A mostly helical protein surface, with greasy and aromatic side chains set among charged and polar ones, poses a problem of chemical accounting. A binder gains by shielding nonpolar atoms from water, but pays for every polar group that it buries without a partner. Here the surface belongs to a STAS/SEC14 domain-containing protein from Chloroflexota, and the binder is a nanobody, a single antibody domain with three variable loops, CDR1 to CDR3, on a supporting framework.

The target sequence is: MKPITLTDNEYIVVEYLPDRKCIRHEIRKPIGGQVLRDALNSGTEALKKYGACKWISDDRKNGELSAEDREWGFNDWNRRTIEAGWKYWALVVPEAIIAAGSMIPTINMLYELGLRVMVFSTAEEAFAWLEKMQA

The starting nanobody is: QVQLQESGGGLVQAGGSLRLSCAASGSGVSSAPLGWYRQAPGKEREFVAAIRWNGIASYRDSVKGRFTISRDNAKNTVYLQMNSLKPEDTAVYYCAAALVAAGSLKTYWGQGTQVTVSS

Backbone model:
Amino acid sequence: MKPITLTDNEYIVVEYLPDRKCIRHEIRKPIGGQVLRDALNSGTEALKKYGACKWISDDRKNGELSAEDREWGFNDWNRRTIEAGWKYWALVVPEAIIAAGSMIPTINMLYELGLRVMVFSTAEEAFAWLEKMQA
Amino acid sequence: QVQLQESGGGLVQAGGSLRLSCAASGSGVSSAPLGWYRQAPGKEREFVAAIRWNGIASYRDSVKGRFTISRDNAKNTVYLQMNSLKPEDTAVYYCAAALVAAGSLKTYWGQGTQVTVSS
């Protein structure tokens, strides 16, 4: 089945992938503010609509989020998205970020609280991991 | 910047109780998962307990039923009530905050507080 486009603009594409039952986004350049919020909210609504629990974030081309955007993510979007059924998060980032190794305690804490996170340097590895996860 | 300040450690006899506190401050901390890790001499730091903003908590199996994590969102403070303490609970206990932003997963740590359980 063809991907369902939820958001598509110069900063980001957000899609629902029916064959994988997965939300996918790919950041094309540094994004923030209302453009970011509208895009992420479209994915959250699709999680609810399609009963999905998997999300792949391709953030390799993003910049650092502002304090306001981080606060919104933590205080609003993350909570609503977990409540919408989010269980598995595949995060694709530059290799240098993975090599730092500082993510492991946060991944473990999130795992204990019900959000399974894994980090990858390629989208192909992220999709392969998500295919192994049970809904 | 996230800052975490632990208190409440000390020396206690086996079977006793202690209550650890961690005051958290900084951007995003009010909604961040907060928790406790511990590290005994010569061992790796290990997960003890964590709690979400909405009170949902998880525990390491060896402390379930003995330890209770709670948080006061008005004070941005997380607590670990430790009952029925055993010598194997002896460790430095670290408060932790898990922050997720912009493809980054970061843990902020407190300075640690020593808990010593004598037999």
């Amino acid at each position: 089945m063809k991907p369902i486009t939820l958001t598509d603009n110069e900063y980001i594409v957000v899609e629902y992938l029916p064959d994988r039952k997965c939300i996918r986004h790919e950041i094309r350049k540094p994004i923030g503010g209302q453009v970011l919020r509208d895009a992420l909210n479209s994915g959250t609504e699709a999680l609810k609509k399609y009963g999905a629990c998997k999300w792949i974030s391709d953030d390799r081309k993003n910049g650092e989020l502002s304090a306001e955007d981080r606060e919104w993510g933590f205080n609003d979007w993350n909570r609503r998205t977990i409540e919408a059924g989010w269980k598995y998060w595949a995060l694709v980032v530059p290799e240098a970020i993975i090599a730092a190794g500082s993510m492991i305690p946060t991944i473990n804490m999130l795992y204990e609280l019900g959000l399974r996170v894994m980090v990858f340097s390629t989208a192909e590895e992220a999709f392969a991991w998500l295919e192994k996860m049970q809904a | 910047q996230v800052q975490l300040q632990e208190s409440g450690g000390g020396l206690v006899q086996a079977g006793g109780s202690l209550r650890l506190s961690c005051a958290a401050s900084g951007s995003g901390v009010s909604s961040a998962p907060l928790g406790w890790y511990r590290q005994a001499p010569g061992k790796e730091r290990e997960f003890v307990a964590a709690i979400r903003w909405n009170g949902i908590a998880s525990y390491r199996d060896s402390v379930k039923g003995r330890f209770t994590i709670s948080r006061d969102n008005a004070k941005n403070t997380v607590y670990l009530q430790m009952n029925s303490l055993k010598p194997e609970d002896t460790a430095v206990y670290y408060c932790a905050a898990a922050l997720v932003a912009a493809g980054s997963l970061k843990t902020y740590w407190g300075q640690g507080t020593q808990v010593t359980v004598s037999s």

Residues are numbered sequentially along each chain, without an antibody numbering scheme. All structures and outcomes are computed rather than measured, with each change in binding reflecting how a structure prediction model rates that variant's interface. Every round edits the current lead, the best design up to that point.

The first round makes the replacement L34Y in CDR1. The starting nanobody cannot be placed reliably on the target, so what Leu34 touches is unknown. The modelled interaction gets weaker, and leucine stays. Tyrosine adds bulk and a hydroxyl group, but this variant's placement is also uncertain, leaving no contacts to explain the loss.

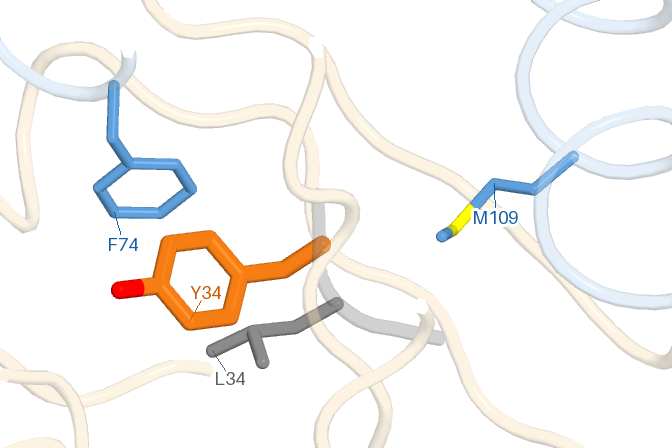
L34Y is shown near target Phe74 and Met109, with the old side chain in gray, the new one in orange and the target's residues in blue. These views use one predicted model apiece and draw its polar contacts as dashes; the description keeps to bonds found in a majority of the models.

Round two moves to CDR3 with L105S, exchanging a leucine with no established partners for a small polar residue. The result is a weaker modelled interaction, and the replacement is dropped. Ser105 has no dependable contacts either. Lost hydrophobic surface is a possible cause, though that inference rests on chemistry alone.

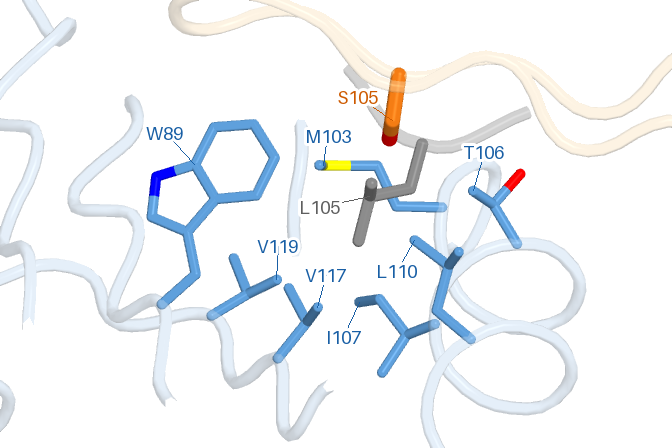
L105S is shown among target residues including Trp89, Met103, Thr106 and Ile107.

In round three, T107V swaps the hydroxyl of a CDR3 threonine, whose contacts are likewise unknown, for a methyl group. The modelled interaction weakens, so Thr107 is retained. The two side chains are nearly the same shape, which suggests that the hydroxyl is useful, although the variant gives no trustworthy geometry to check this against.

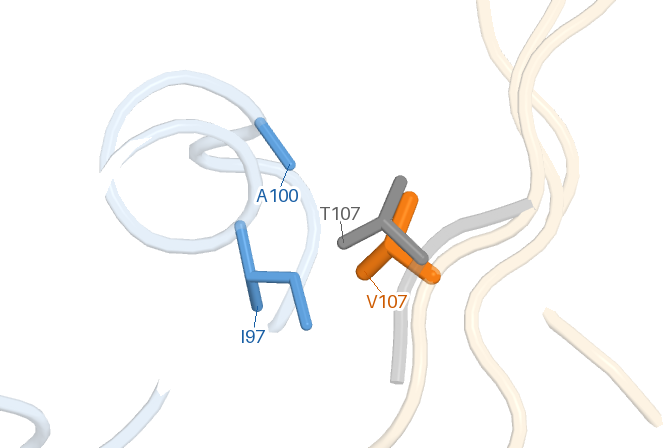
T107V is shown near target Ile97 and Ala100, with the old binder laid onto the new pose.

Round four pairs S104M with L105Y, enlarging two adjacent CDR3 residues that have no assigned partners in the starting design. Together they weaken the modelled interaction, and neither is kept. With the binding arrangement unresolved and two changes made at once, the loss cannot be pinned on either one.

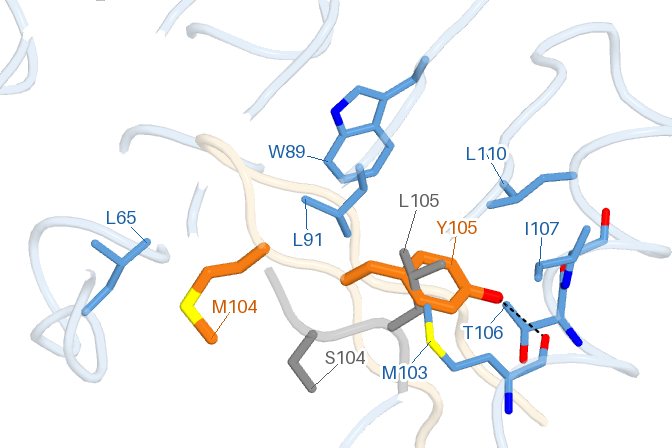
S104M and L105Y are shown with target residues including Leu65, Trp89, Met103 and Ile107.

Round five tries L105M, replacing the same unplaced leucine with a flexible hydrophobic residue of similar size. The modelled interaction is about as strong as before, and the starting design remains the current lead. This variant does settle into a credible position, with Met105 against target Trp89, Met103, Thr106 and Ile107. Those largely nonpolar surroundings could explain why methionine can stand in for leucine while serine cannot.

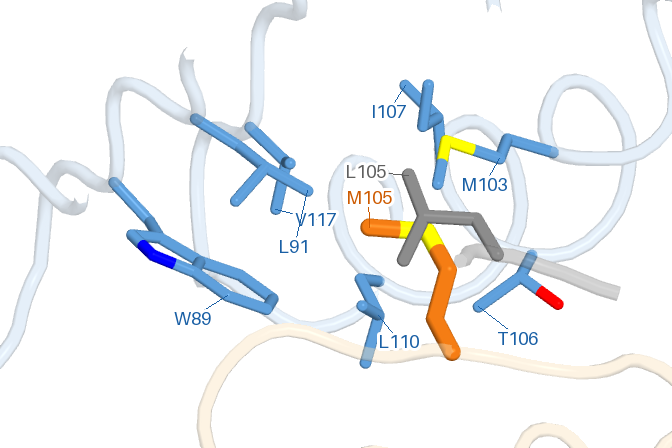
L105M is shown with target residues including Trp89, Met103, Thr106 and Ile107.

Round six combines V100L and T107I in CDR3, where neither Val100 nor Thr107 has reliable contacts to compare. The modelled interaction comes out weaker, and both replacements are discarded. The new complex is too uncertain to interpret. As in round three, position 107 loses its hydroxyl, but here Leu100 could also be responsible.

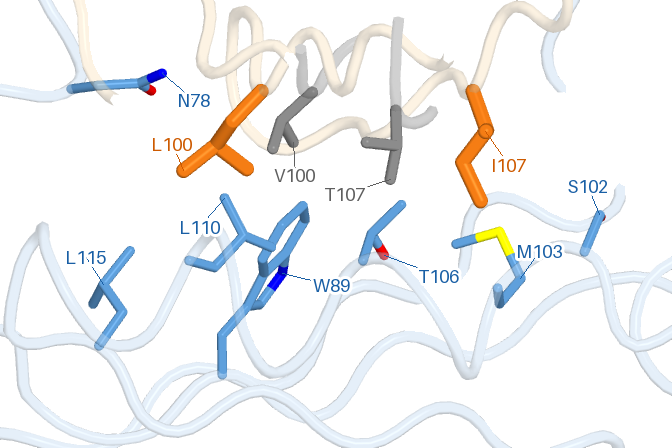
V100L and T107I are shown with target residues including Asn78, Trp89, Thr106 and Leu110.

In round seven, K106Y replaces a positively charged CDR3 lysine, again without known partners, with an aromatic residue. The modelled interaction gets far stronger, and this variant becomes the current lead. The nanobody now has a well-defined position, in which Tyr106 lies against target Arg70 and Phe74 while its backbone forms a hydrogen bond to target Thr106. A tyrosine ring can pair with both a phenyl ring and the flat charged end of an arginine, whereas lysine would bring like charges together. Better packing and relief from repulsion may therefore both contribute.

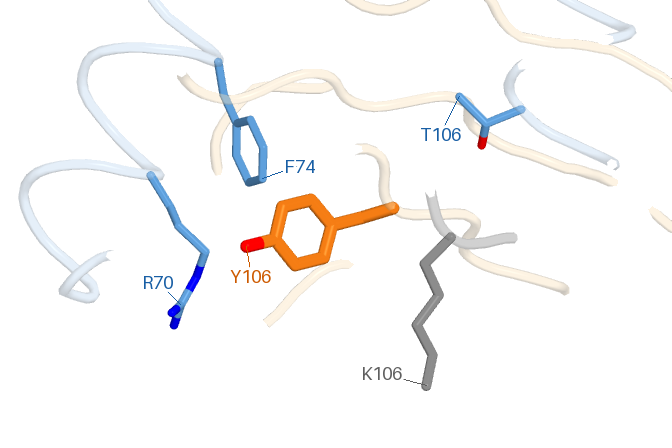
K106Y is shown with target Arg70, Phe74 and Thr106.

Round eight applies L105K to this new lead, in which Leu105 nestles against target Trp89, Met103, Thr106 and Ile107. The modelled interaction becomes far weaker, and leucine is kept. With Lys105, the nanobody no longer has a reliable placement. The likely reason is the cost of stripping water from a charged amine to fit it among nonpolar side chains.

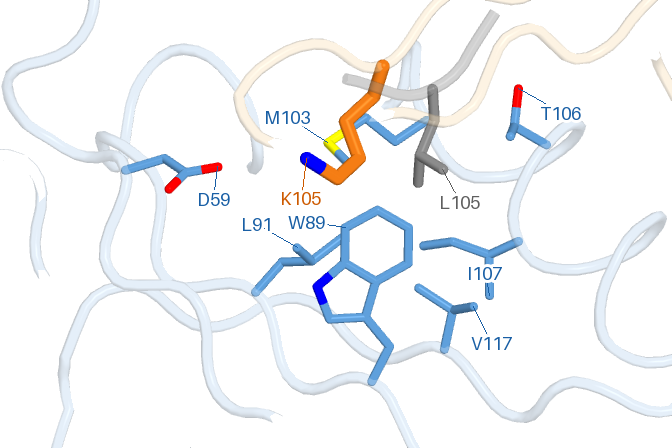
L105K is shown with target residues including Asp59, Trp89, Met103 and Ile107.

Round nine turns to CDR2 with S58G. Ser58 rests against target Glu112 and forms hydrogen bonds to both its side chain and its backbone. Removing the serine side chain strengthens the modelled interaction, and S58G joins K106Y in the current lead. Gly58 only grazes target Glu112 and Leu113, and the backbone hydrogen bond from binder Val100 to target Asn78 also disappears, so the contacts do not explain the gain. Glycine may allow a more comfortable backbone shape, or the serine's bonds may have been worth little in competition with water.

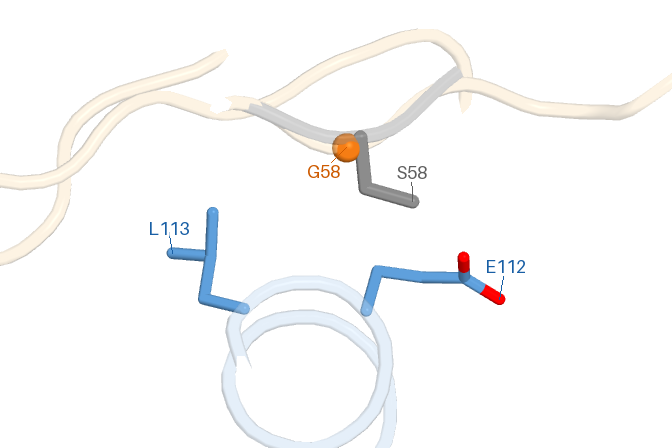
S58G is shown beside target Glu112 and Leu113.

Round ten replaces two glycines, through G58P in CDR2 and G103L in CDR3. Gly58 has only its light contact with target Glu112 and Leu113, while Gly103 just brushes target Asp59, Trp89, Leu91 and Met103. A far weaker modelled interaction follows, and both glycines stay. Pro58 presses on target Glu112 and Leu113, and Leu103 reaches target Ile27, Leu36, Asp59 and Leu65. Binder Arg52 gains contact with target Leu113, but binder Tyr37, Phe47 and Ala102 lose their packing against target Pro105, Met109 and Leu36, respectively. Added bulk or stiffness may shift the nanobody and disturb its framework contacts, though the two replacements cannot be judged separately.

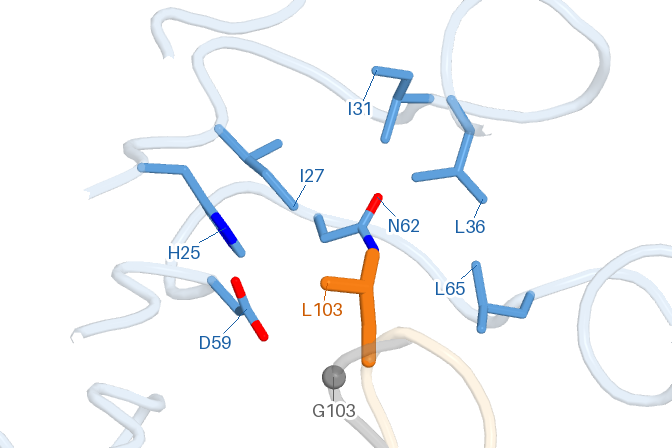
G103L is shown with target residues including Ile27, Leu36, Asp59 and Leu65.

In round eleven, I56R changes a CDR2 isoleucine that makes only glancing contact with target Leu113. The modelled interaction is essentially unchanged, so the current lead keeps Ile56. Arg56 lies along target Leu113 and forms a hydrogen bond to its backbone. Elsewhere, binder Ala96 gains contact with target Met109, while binder Ala102 loses target Leu36. These changes may offset one another, or the new bond may only repay the cost of holding a flexible side chain still.

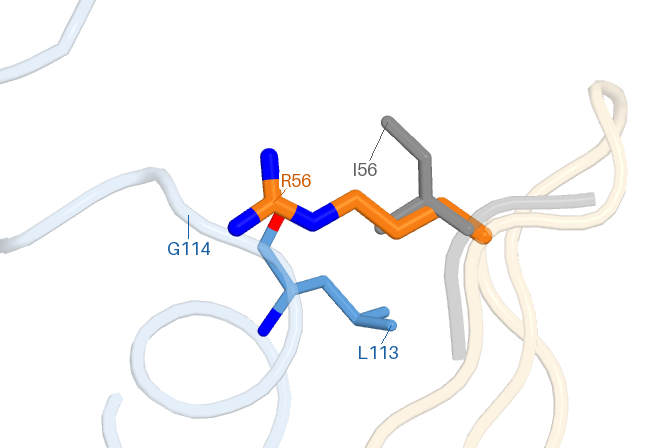
I56R is shown beside target Leu113 and Gly114.

Round twelve combines A57T in CDR2 with S104R in CDR3. Ala57 scarcely reaches target Leu113, and Ser104 only skims target Leu65 and Trp89. The pair makes the modelled interaction stronger, and both are carried forward. Thr57 remains at the fringe of target Glu112 and Leu113, whereas Arg104 leans on target Leu65 and forms a hydrogen bond to the backbone of target Gly63. Arginine's reach offers a plausible explanation, but neither replacement is tested alone, so the gain belongs to the pair.

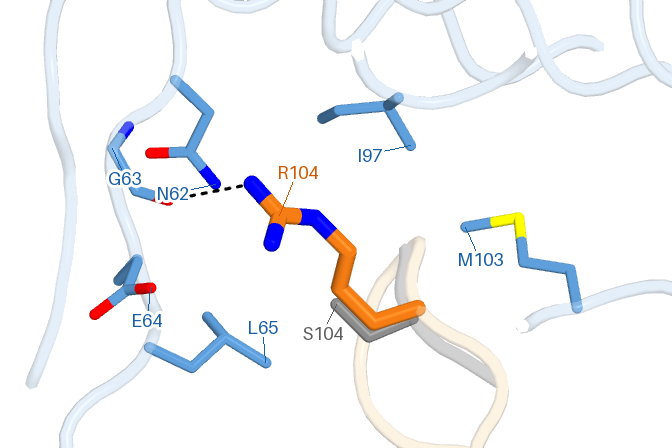
S104R is shown with target residues including Gly63, Glu64, Leu65 and Ile97.

Round thirteen makes the replacement V100F in CDR3, where valine already touches target Asn78, Trp89 and Leu110. The modelled interaction grows stronger, and Phe100 enters the current lead. It keeps those partners, extends to target Ile82 and Trp86, and restores the backbone hydrogen bond to target Asn78. Hydrogen bonds also appear from binder Trp53 to target Glu83 and from the backbone of binder Gly103 to target Asp59, while binder Pro33 and Arg104 lose their packing on target Met109 and Leu65, respectively. The ring probably fills a hydrophobic hollow more completely than valine does. Leucine at this position was part of a losing pair in round six, but that different background and accompanying edit prevent a fair comparison.

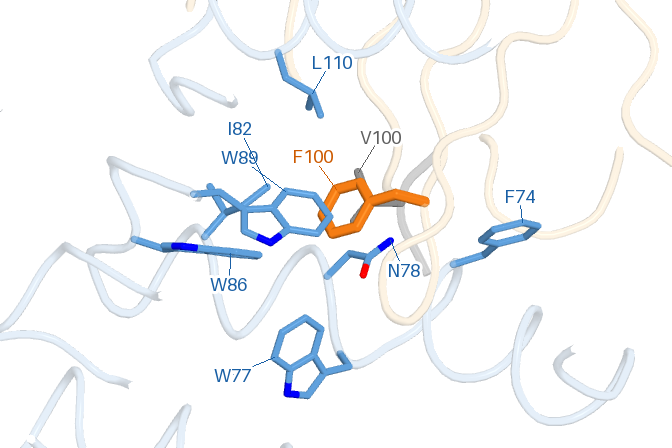
V100F is shown with target residues including Asn78, Ile82, Trp86, Trp89 and Leu110.

In round fourteen, S30G removes the side chain of a CDR1 serine that lightly touches target Arg79. The modelled interaction holds about steady, and the current lead is unchanged. Gly30 makes the same marginal contact, suggesting that this serine contributes little to the interface.

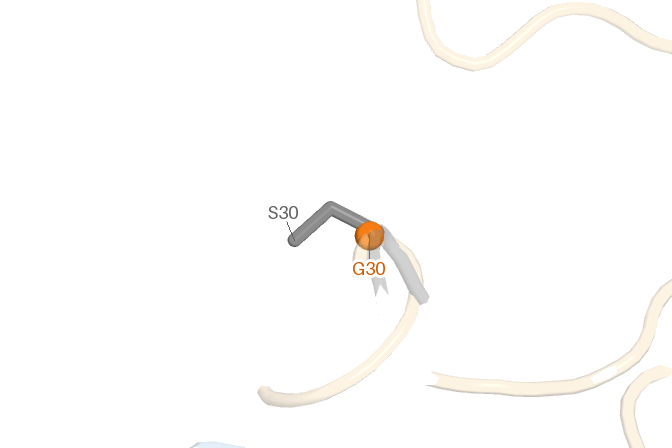
S30G is shown with no target residue close enough to be drawn.

Round fifteen tries L105K on the current lead, where Leu105 sits against target Trp89, Met103 and Thr106. The modelled interaction weakens sharply, and the replacement is rejected. As in round eight, the complex loses its well-defined arrangement. The changes accumulated since then apparently do not compensate for putting a charge in this hydrophobic patch.

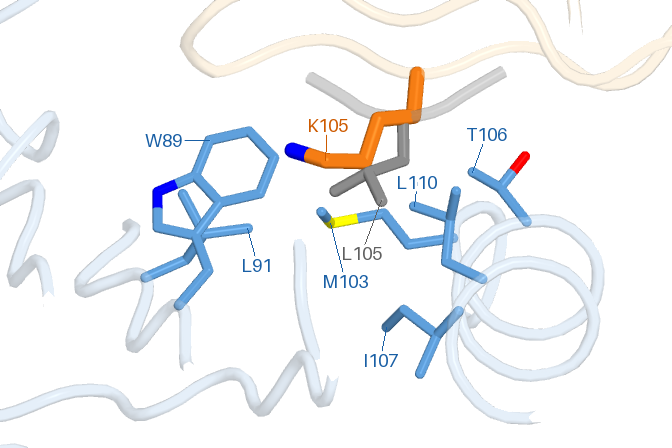
L105K is shown with target residues including Trp89, Met103, Thr106 and Leu110.

The best design overall is the one from round thirteen, carrying A57T, S58G, V100F, S104R and K106Y. Its modelled interaction is far stronger than that of the starting nanobody, and its interface is predicted with confidence.

Its sequence is: QVQLQESGGGLVQAGGSLRLSCAASGSGVSSAPLGWYRQAPGKEREFVAAIRWNGITGYRDSVKGRFTISRDNAKNTVYLQMNSLKPEDTAVYYCAAALFAAGRLYTYWGQGTQVTVSS

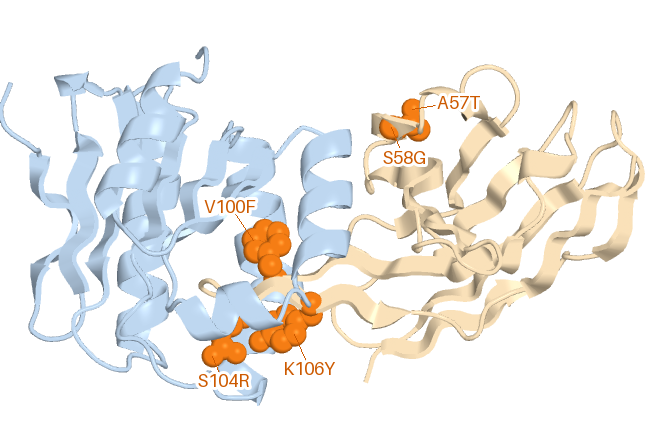
The whole final complex is shown with the target in pale blue, the binder in pale orange and the side chains that differ from the start as orange spheres.

Against this target, the predictions favor an interface led by aromatic and hydrophobic residues in CDR3. Binder position 106 does well with a tyrosine against target Arg70 and Phe74, and position 100 with a phenylalanine among target Ile82, Trp86, Trp89 and Leu110. Position 105 suits a medium-sized nonpolar side chain, leucine or methionine, against target Trp89 and Met103. Threonine is favored at binder position 107, probably because it can form hydrogen bonds to target Thr106, as it does in the final model.

Around that core, the model has the nanobody's framework residues Tyr37, Phe47 and Trp109 covering the target helix that bears Pro105 and Met109. Binder Trp53 meets target Arg79, Ile82 and Glu83, and CDR1 forms hydrogen bonds to target Asn75, although none of these contacts is tested directly. The predictions also favor glycine at binder position 58, and Thr57 with Arg104 as a pair, while the replacements tried at positions 30 and 56 make little difference.

The changes to avoid, on these predictions, are lysine at binder position 105 or 106, serine at 105, tyrosine at 34, loss of the hydroxyl at 107, and proline at 58 combined with leucine at 103. Extra contacts alone do not assure a stronger modelled interaction, so each side chain is best judged by how well it suits its neighbors and what it displaces elsewhere.